Student: A histidine in one of the target's loops catches my eye, with a phenylalanine, a glutamate and a serine of our minibinder gathered around it. The target is a Lar family restriction alleviation protein from Eubacteriales.

Its sequence is: MSVKIPTICPYCGGKVIFTDSAVLYGGKSYGDIYLCTNCNASVGVHNGTRRPLGTLANSVLKLKRQEVHRVFDGWWKAQKLGHGEAYRWLAGQMKLPVHRTHIGQFDMVQCEQTIQAVYAAQTEKEAA

The binder starts as: MILKKVKKKGYEFILEPIPDENGKLYYFVYIIMPNGGYLYEDSFKTLKEGKKEFKQVIKDYTQ

The predicted pose of the binder on its target:
Amino acid sequence: MSVKIPTICPYCGGKVIFTDSAVLYGGKSYGDIYLCTNCNASVGVHNGTRRPLGTLANSVLKLKRQEVHRVFDGWWKAQKLGHGEAYRWLAGQMKLPVHRTHIGQFDMVQCEQTIQAVYAAQTEKEAA
Amino acid sequence: MILKKVKKKGYEFILEPIPDENGKLYYFVYIIMPNGGYLYEDSFKTLKEGKKEFKQVIKDYTQ
Repeated sequence: MSVKIPTICPYCGGKVIFTDSAVLYGGKSYGDIYLCTNCNASVGVHNGTRRPLGTLANSVLKLKRQEVHRVFDGWWKAQKLGHGEAYRWLAGQMKLPVHRTHIGQFDMVQCEQTIQAVYAAQTEKEAA
Repeated sequence: MILKKVKKKGYEFILEPIPDENGKLYYFVYIIMPNGGYLYEDSFKTLKEGKKEFKQVIKDYTQ
């Protein structure tokens, strides 16, 4: 089921509006977004729609999710795992059901836990 | 195992059934941008829901 349209920011309680992402990116548009007018937490939409891609995230969390994907994808590709196998591994590490294991929907704690799990696995491999 | 993969306008659209620890399948739909980054990722309880979303995102990005 699609993510609910945000109207109130879960981080600060601010009003959420639908607007062009250019307001966040120095005038360059990457499409439309839902934006908290108080703290700038935001989320994009599927192209040409009002359907959110995920939940609101501030800039710190967005960058962290990108870092997590970069670290995690590098790890499972180097381990020659399939994408599904990698996410089952991650679900086990996070103690989450696999259907709730979506890095693009993780909070900061989950992002950090993922990085630590991958780093630990990389360190063990490199030490051997 | 990836069930469907479509490449259009530089995006990759993937539908992938992934079993949980009990063997129950969940249908992951995700979009990879031309630069390799993940734009969207979610999962659905049924193949019907997964296929519906897969077709919808392709339509959204390729018209």

Tutor: That is the target's His102. The binder's strands cover it and the nearby His69, His83 and His99, while the binder's helix meets a target loop bearing His46, Asn47 and Arg51. All structures and outcomes here are computed, and none is measured. We compare each variant with the template, meaning the best design so far.

Student: How does Tyr26Ser/Ser43Thr do?

Tutor: It is predicted to bind more weakly. In the template, Tyr26 on strand 3 rests against the target's His99, and Ser43 on strand 4 hydrogen bonds to His102 and the His99 backbone. The variant has no reliable placement. Losing the ring could hurt, as could crowding from threonine's methyl group.

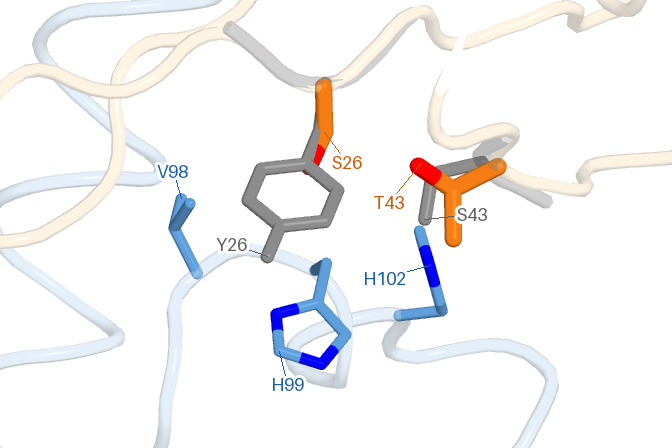
Tyr26Ser/Ser43Thr overlaid on the template's pose near His99 and His102, with old side chains gray, new ones orange and target residues blue. The close-ups each come from a single predicted structure, whose polar contacts are dashed; only those that persist from model to model count as bonds in the text.

Student: What about Glu16Lys/Asp60Asn?

Tutor: The calculation disfavors it. Glu16 on strand 2 normally hydrogen bonds to the target's His83 and Gly84 backbone, and Asp60 in the helix forms a salt bridge with Arg51. Both negative charges disappear, a plausible cost, but the pose is too uncertain to show which matters.

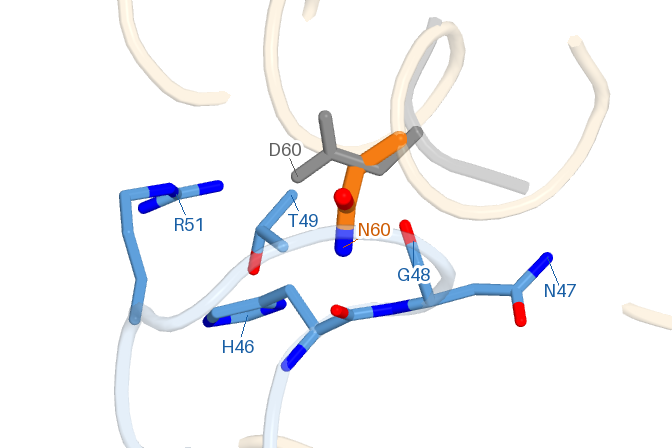
Asp60Asn superimposed on the template's pose, beside the target's Asn47 and Arg51.

Student: And Ile31Ser/Tyr40Leu?

Tutor: Weaker binding is predicted, with no dependable pose. Ile31 on strand 3 only grazes the target's His46, whereas Tyr40 on strand 4 lies against His46 and Leu53. Leucine may fit poorly there, or replacing a greasy isoleucine with serine may unsettle the binder's own fold.

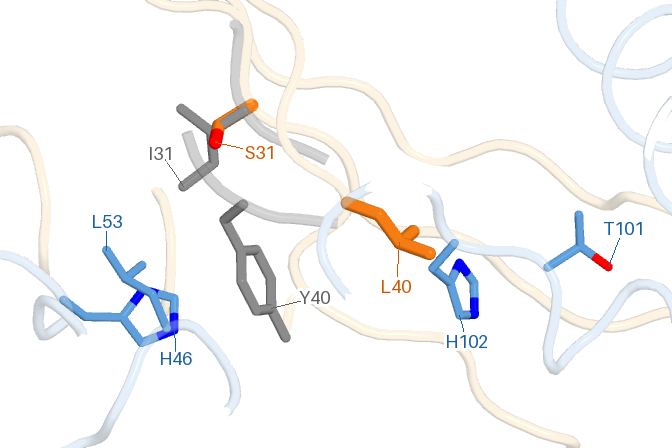
Ile31Ser/Tyr40Leu laid onto the template's pose, with the target's His46 and Leu53.

Student: What happens with Glu53Lys/Tyr61Glu, both in the helix?

Tutor: This variant is disfavored. The binder's Glu53 pairs with the target's Arg51, which lysine would be expected to repel. Tyr61 leans on His46 and Asn47 and hydrogen bonds to the Asn47 backbone, and glutamate lacks its ring. Either swap could be responsible, since no clear binding arrangement emerges.

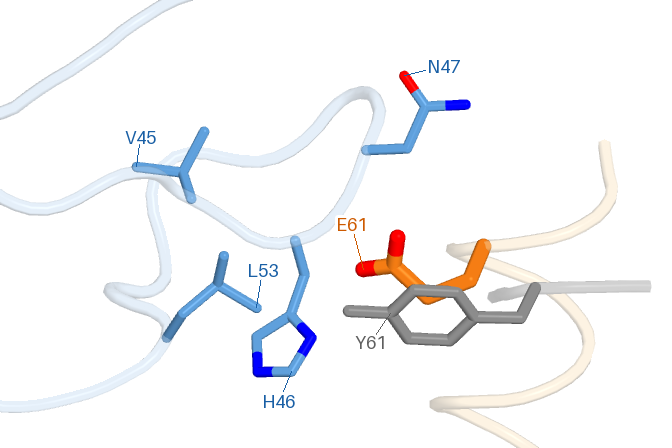
Tyr61Glu next to the target's His46 and Asn47.

Student: How about Tyr61His?

Tutor: It is predicted to bind much more tightly and becomes the template. Histidine still nestles against the target's His46 and Asn47, but its hydrogen bond goes to His46 instead of the Asn47 backbone. The binder's Asp60 also loses its backbone bond to Asn47. A compact polar ring seems to suit this loop, and this single swap earns the credit.

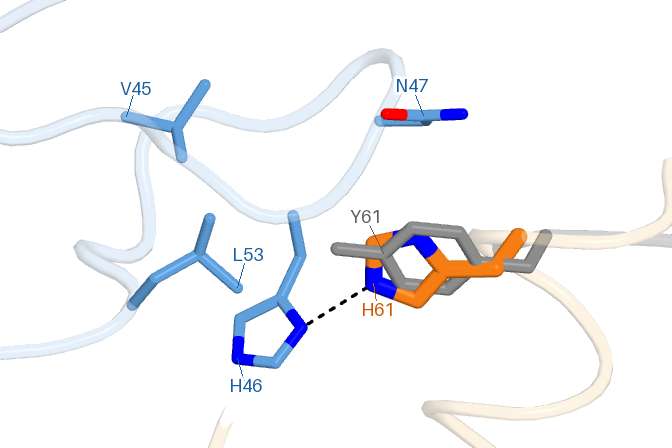
Tyr61His with the target's His46, Asn47 and Leu53.

Student: What does Pro17Ala/Tyr26Trp give?

Tutor: The calculation favors it, so both swaps join His61 in the template. Position 17 on strand 2 has no lasting target contact either way. Trp26 stays against the target's His99, offering a broader ring. Elsewhere, the binder's Tyr38 gains a hydrogen bond to Asp73, and Asp20 leaves Val98. The larger ring may help, but so may removing a proline from a strand.

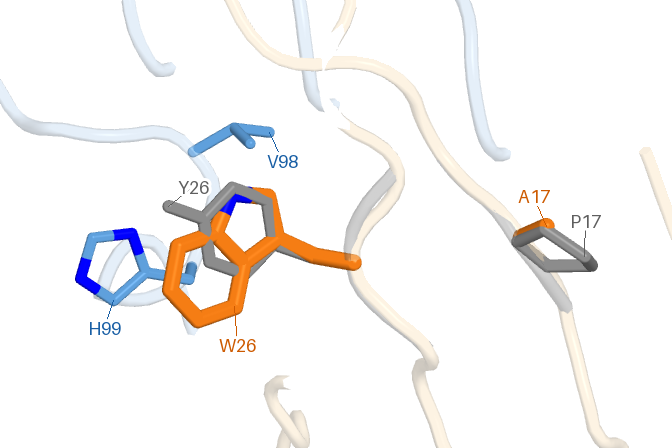
Pro17Ala/Tyr26Trp, shown with the target's Val98 and His99.

Student: What of Glu41Arg, on strand 4?

Tutor: Predicted binding is far weaker. Glu41 hydrogen bonds to the target's His69, Tyr87 and Gly104 backbone, and its own backbone bonds to Gln105. Arginine abandons these for His83, His102 and the Thr101 backbone. The binder also loses the bonds from Tyr38 to Asp73 and from Ser43 to His102. A long, positive side chain probably fits badly where a carboxylate accepted hydrogen bonds.

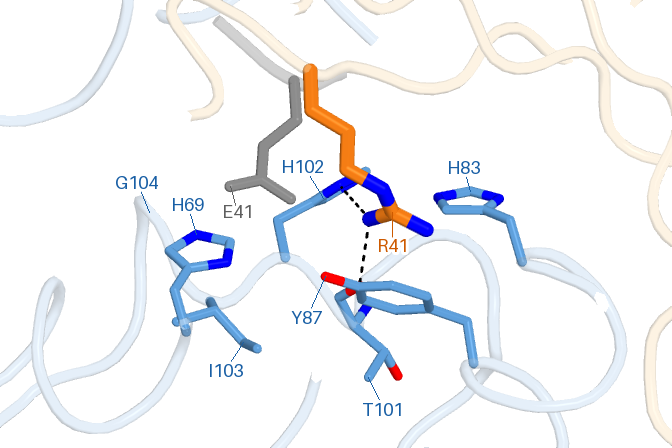
Glu41Arg among the target's His69, His83, Tyr87 and His102.

Student: And Asp60Glu/His61Tyr?

Tutor: It is disfavored. Glu60 keeps the salt bridge to the target's Arg51 and reaches Thr49, while Tyr61 hydrogen bonds to both His46 and the Asn47 backbone. These richer contacts don't explain the decline. It agrees with the earlier preference for histidine at 61, although Glu60 may contribute.

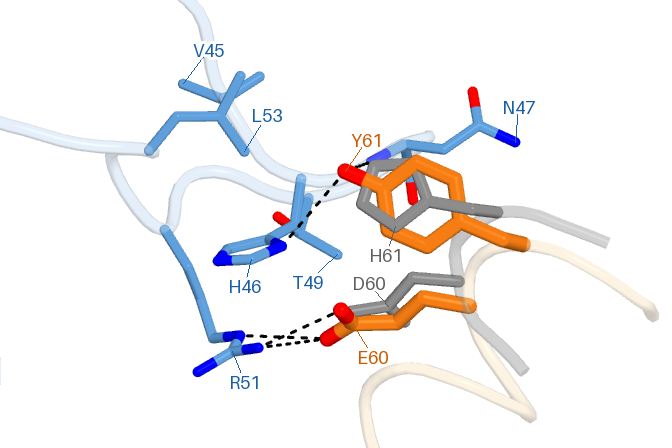
Asp60Glu/His61Tyr along the target's His46, Asn47, Thr49 and Arg51.

Student: Where does Tyr40Leu/His61Ile land?

Tutor: It is predicted to bind far more weakly, and its position on the target is unresolved. Isoleucine cannot reproduce His61's hydrogen bond to the target's His46, and leucine replaces the ring lying on His46 and Leu53. Leu40 again arrives with another swap, so its own effect stays unknown.

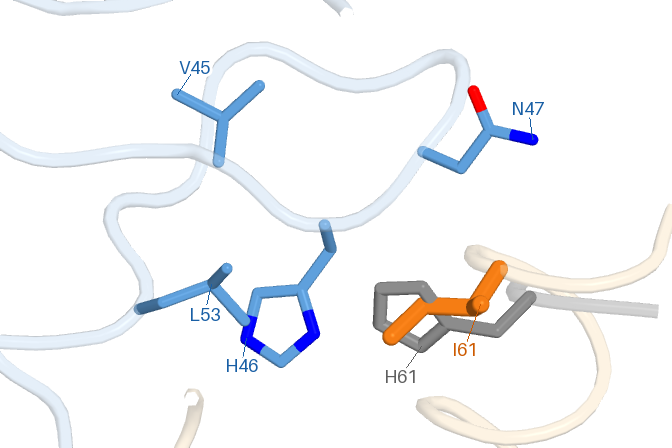
His61Ile beside the target's His46 and Asn47.

Student: What about Glu41His?

Tutor: Predicted binding is about unchanged, and the template keeps Glu41. Histidine gives up the bonds to the target's His69, Tyr87 and Gly104, but hydrogen bonds to His83 and His102 and lies against both, as well as Tyr87. Ring packing may compensate, so a negative charge seems optional here. Tyr38's bond to Asp73 also vanishes without a net penalty.

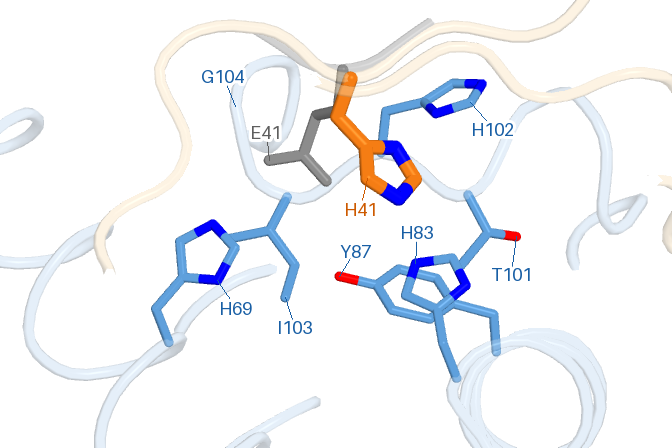
Glu41His surrounded by the target's His69, His83, Tyr87 and His102.

Student: How does Tyr38Gln fare, in the loop before strand 4?

Tutor: The calculation disfavors it. Glutamine still touches the target's His69 but lacks tyrosine's hydrogen bond to Asp73. Nearby, the binder's Tyr30 loses its bond to His83, and Glu41 trades its bonds to His69 and Gly104 for one to His102. The rigid ring may help keep these neighbors aligned.

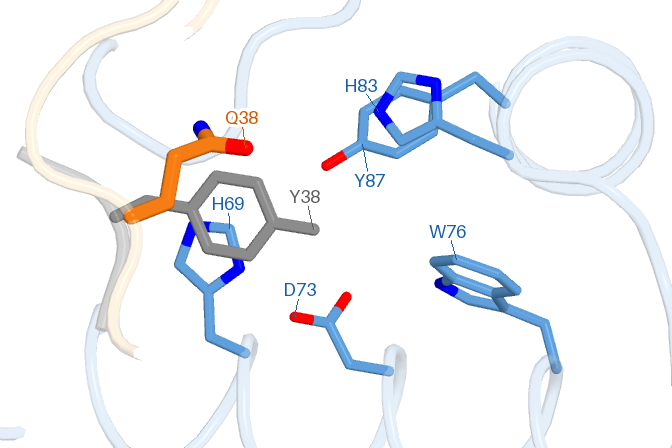
Tyr38Gln near the target's His69 and Asp73.

Student: And Glu41Asp?

Tutor: That is predicted to bind more weakly. Aspartate keeps the charge but is one carbon shorter, and it contacts only the target's His102. The links to His69, Tyr87, Gly104 and Gln105 go, as does Tyr38's bond to Asp73. It apparently has neither glutamate's reach nor histidine's ring to compensate.

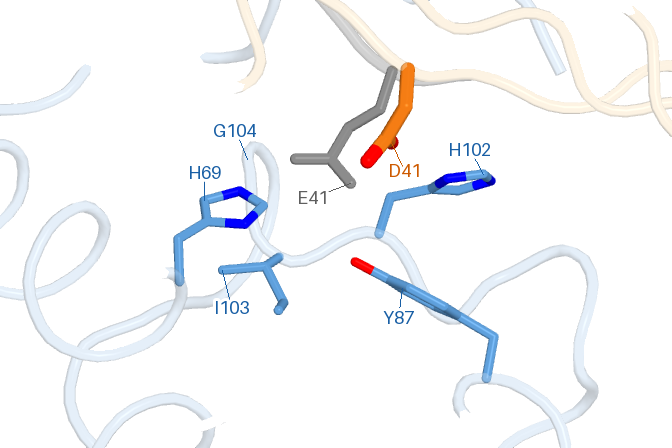
Glu41Asp with the target's His69, Tyr87, His102 and Gly104.

Student: What comes of Phe28Leu/Glu53Lys?

Tutor: It is strongly disfavored, and the model cannot place it with confidence. Phe28 on strand 3 covers the target's Val98 and His102, which leucine may do less well. Lys53 again puts a positive charge where Arg51 had an acidic partner. Both explanations are plausible, and neither is isolated.

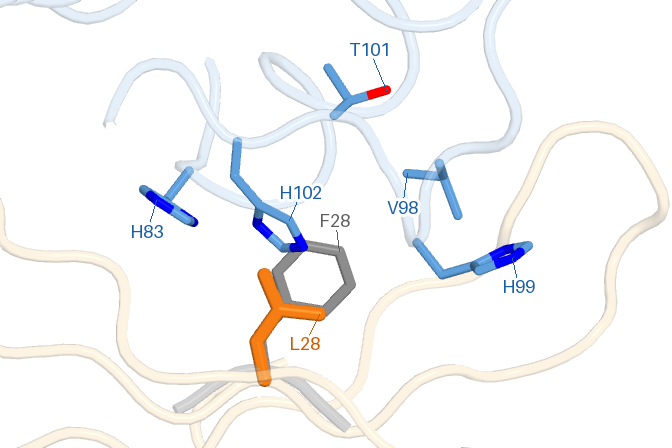
Phe28Leu overlaid on the template's pose, by the target's Val98 and His102.

Student: How about Trp26Phe/Glu53Trp?

Tutor: Much weaker binding is predicted. Phe26 still meets the target's His99, with a smaller ring, and Trp53 rests on Arg51 without the salt bridge. The binder's Asp20 and Val57 pick up contacts with Val98 and His46, while Tyr38 loses its bond to Asp73. I suspect the missing charge pair, though the smaller ring could share the blame.

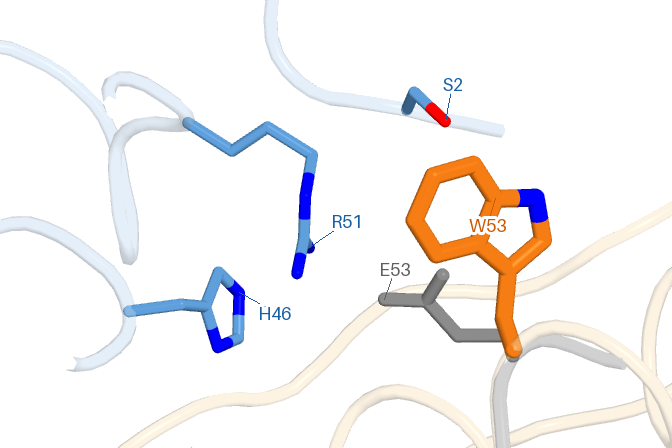
Glu53Trp beside the target's Arg51 and His46.

Student: What about Leu39Tyr/Ser43Gln, both on strand 4?

Tutor: The calculation strongly disfavors it and yields no trustworthy pose. In the template, Leu39 touches the target's Leu53, and Ser43 tucks against His99, bonding to its backbone and to His102. Both replacements are bulkier, so crowding at either spot is a reasonable guess.

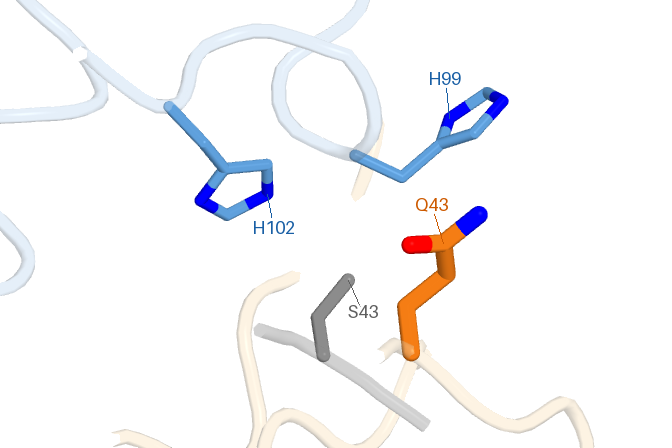
Ser43Gln near the target's His99 and His102.

Student: And Tyr40Ser/Phe44Tyr, on the same strand?

Tutor: This one is predicted to bind more tightly, and both swaps enter the template. Ser40 gives up contact with the target's His46 but stays against Leu53 and hydrogen bonds to its backbone, which a leucine side chain could not do. Tyr44 settles against Met1, where Phe44 had no persistent contact in the preceding template. Either change could supply the gain.

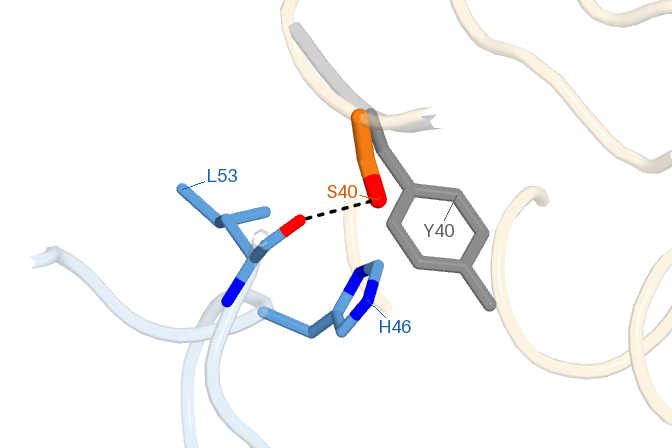
Tyr40Ser with the target's His46 and Leu53.

Student: How does Glu41Asn/Asp60Glu do?

Tutor: It is heavily disfavored. Asn41 bonds to the target's His46 and, through its backbone, His102, leaving His69, Gly104 and Gln105. Glu60 keeps Arg51 but shifts from His46 to Thr49. The binder's Tyr38, Asp42 and Ser43 also lose bonds to Asp73, Val3 and His102, respectively. Asparagine may be too short, like aspartate, but Glu60 could add to the cost.

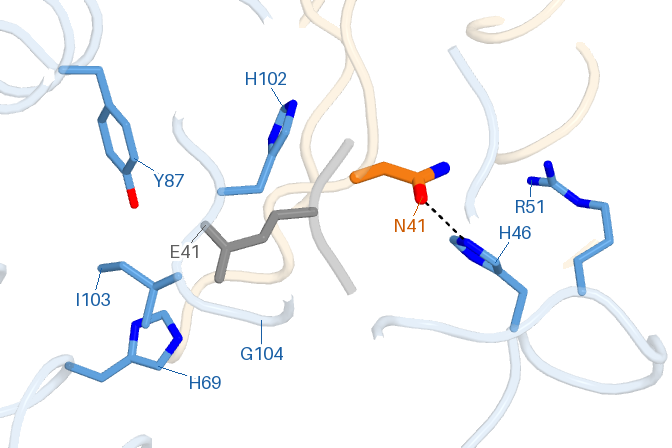
Glu41Asn amid the target's His46, His69, His102 and Gly104.

Student: What happens with Trp26Phe/Ser43Lys?

Tutor: It is predicted to bind far more weakly, with no convincing placement. Phenylalanine shrinks the ring that rests on the target's His99. Lysine replaces a serine fitted closely against His99 and His102, its backbone paired with that of Met1. Every larger residue tried at 43 appears in a disfavored variant, which suggests limited room, though always alongside another swap.

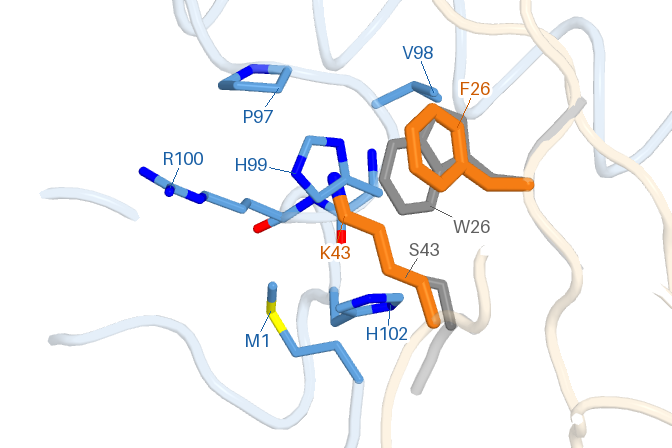
Trp26Phe/Ser43Lys superimposed on the template's pose, near the target's Met1, His99 and His102.

Student: Which design comes out best overall?

Tutor: The one carrying Pro17Ala/Tyr26Trp/Tyr40Ser/Phe44Tyr/Tyr61His. It is predicted to bind much more tightly than the starting design, and its modelled interface is confident.

Its sequence is: MILKKVKKKGYEFILEAIPDENGKLWYFVYIIMPNGGYLSEDSYKTLKEGKKEFKQVIKDHTQ

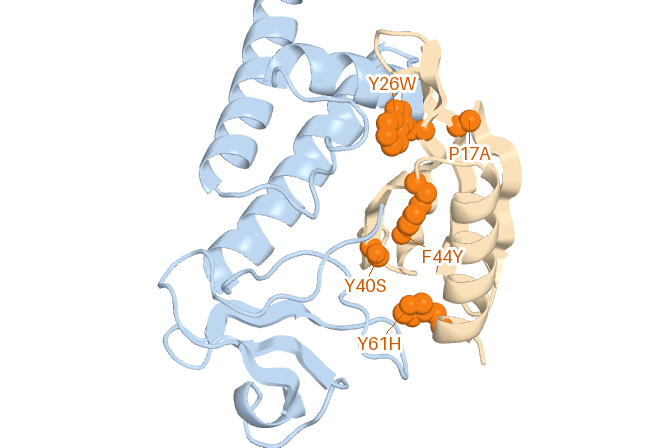
The whole final complex, with the target pale blue, the binder pale orange and side chains that differ from the start as orange spheres.

Student: So what does this target want from a binder?

Tutor: The predictions most clearly favor histidine at binder position 61, against the target's His46 and Asn47. At 41 they favor glutamate reaching His69 and Gly104, with histidine about equal through different contacts. At 38 they prefer tyrosine to glutamine beside His69 and Asp73.

Paired swaps give softer guidance. They favor aromatic rings at 26 and 28 over the target's His99, Val98 and His102, and acids at 53 and 60 facing Arg51. Small hydroxyl side chains seem to suit 40 and 43, where serines bond to the target's backbone, and Tyr44 covers Met1. The binder's Glu16 and Tyr30 hold His83, while Ile18 and Pro19 rest on Arg88 and Leu39 on Leu53, though none of these is varied alone.

The calculation argues against arginine or a short side chain at 41 and, more tentatively, against bulk at 43, leucine at 40 and losing the acids near Arg51. Extra contacts alone do not guarantee tighter predicted binding.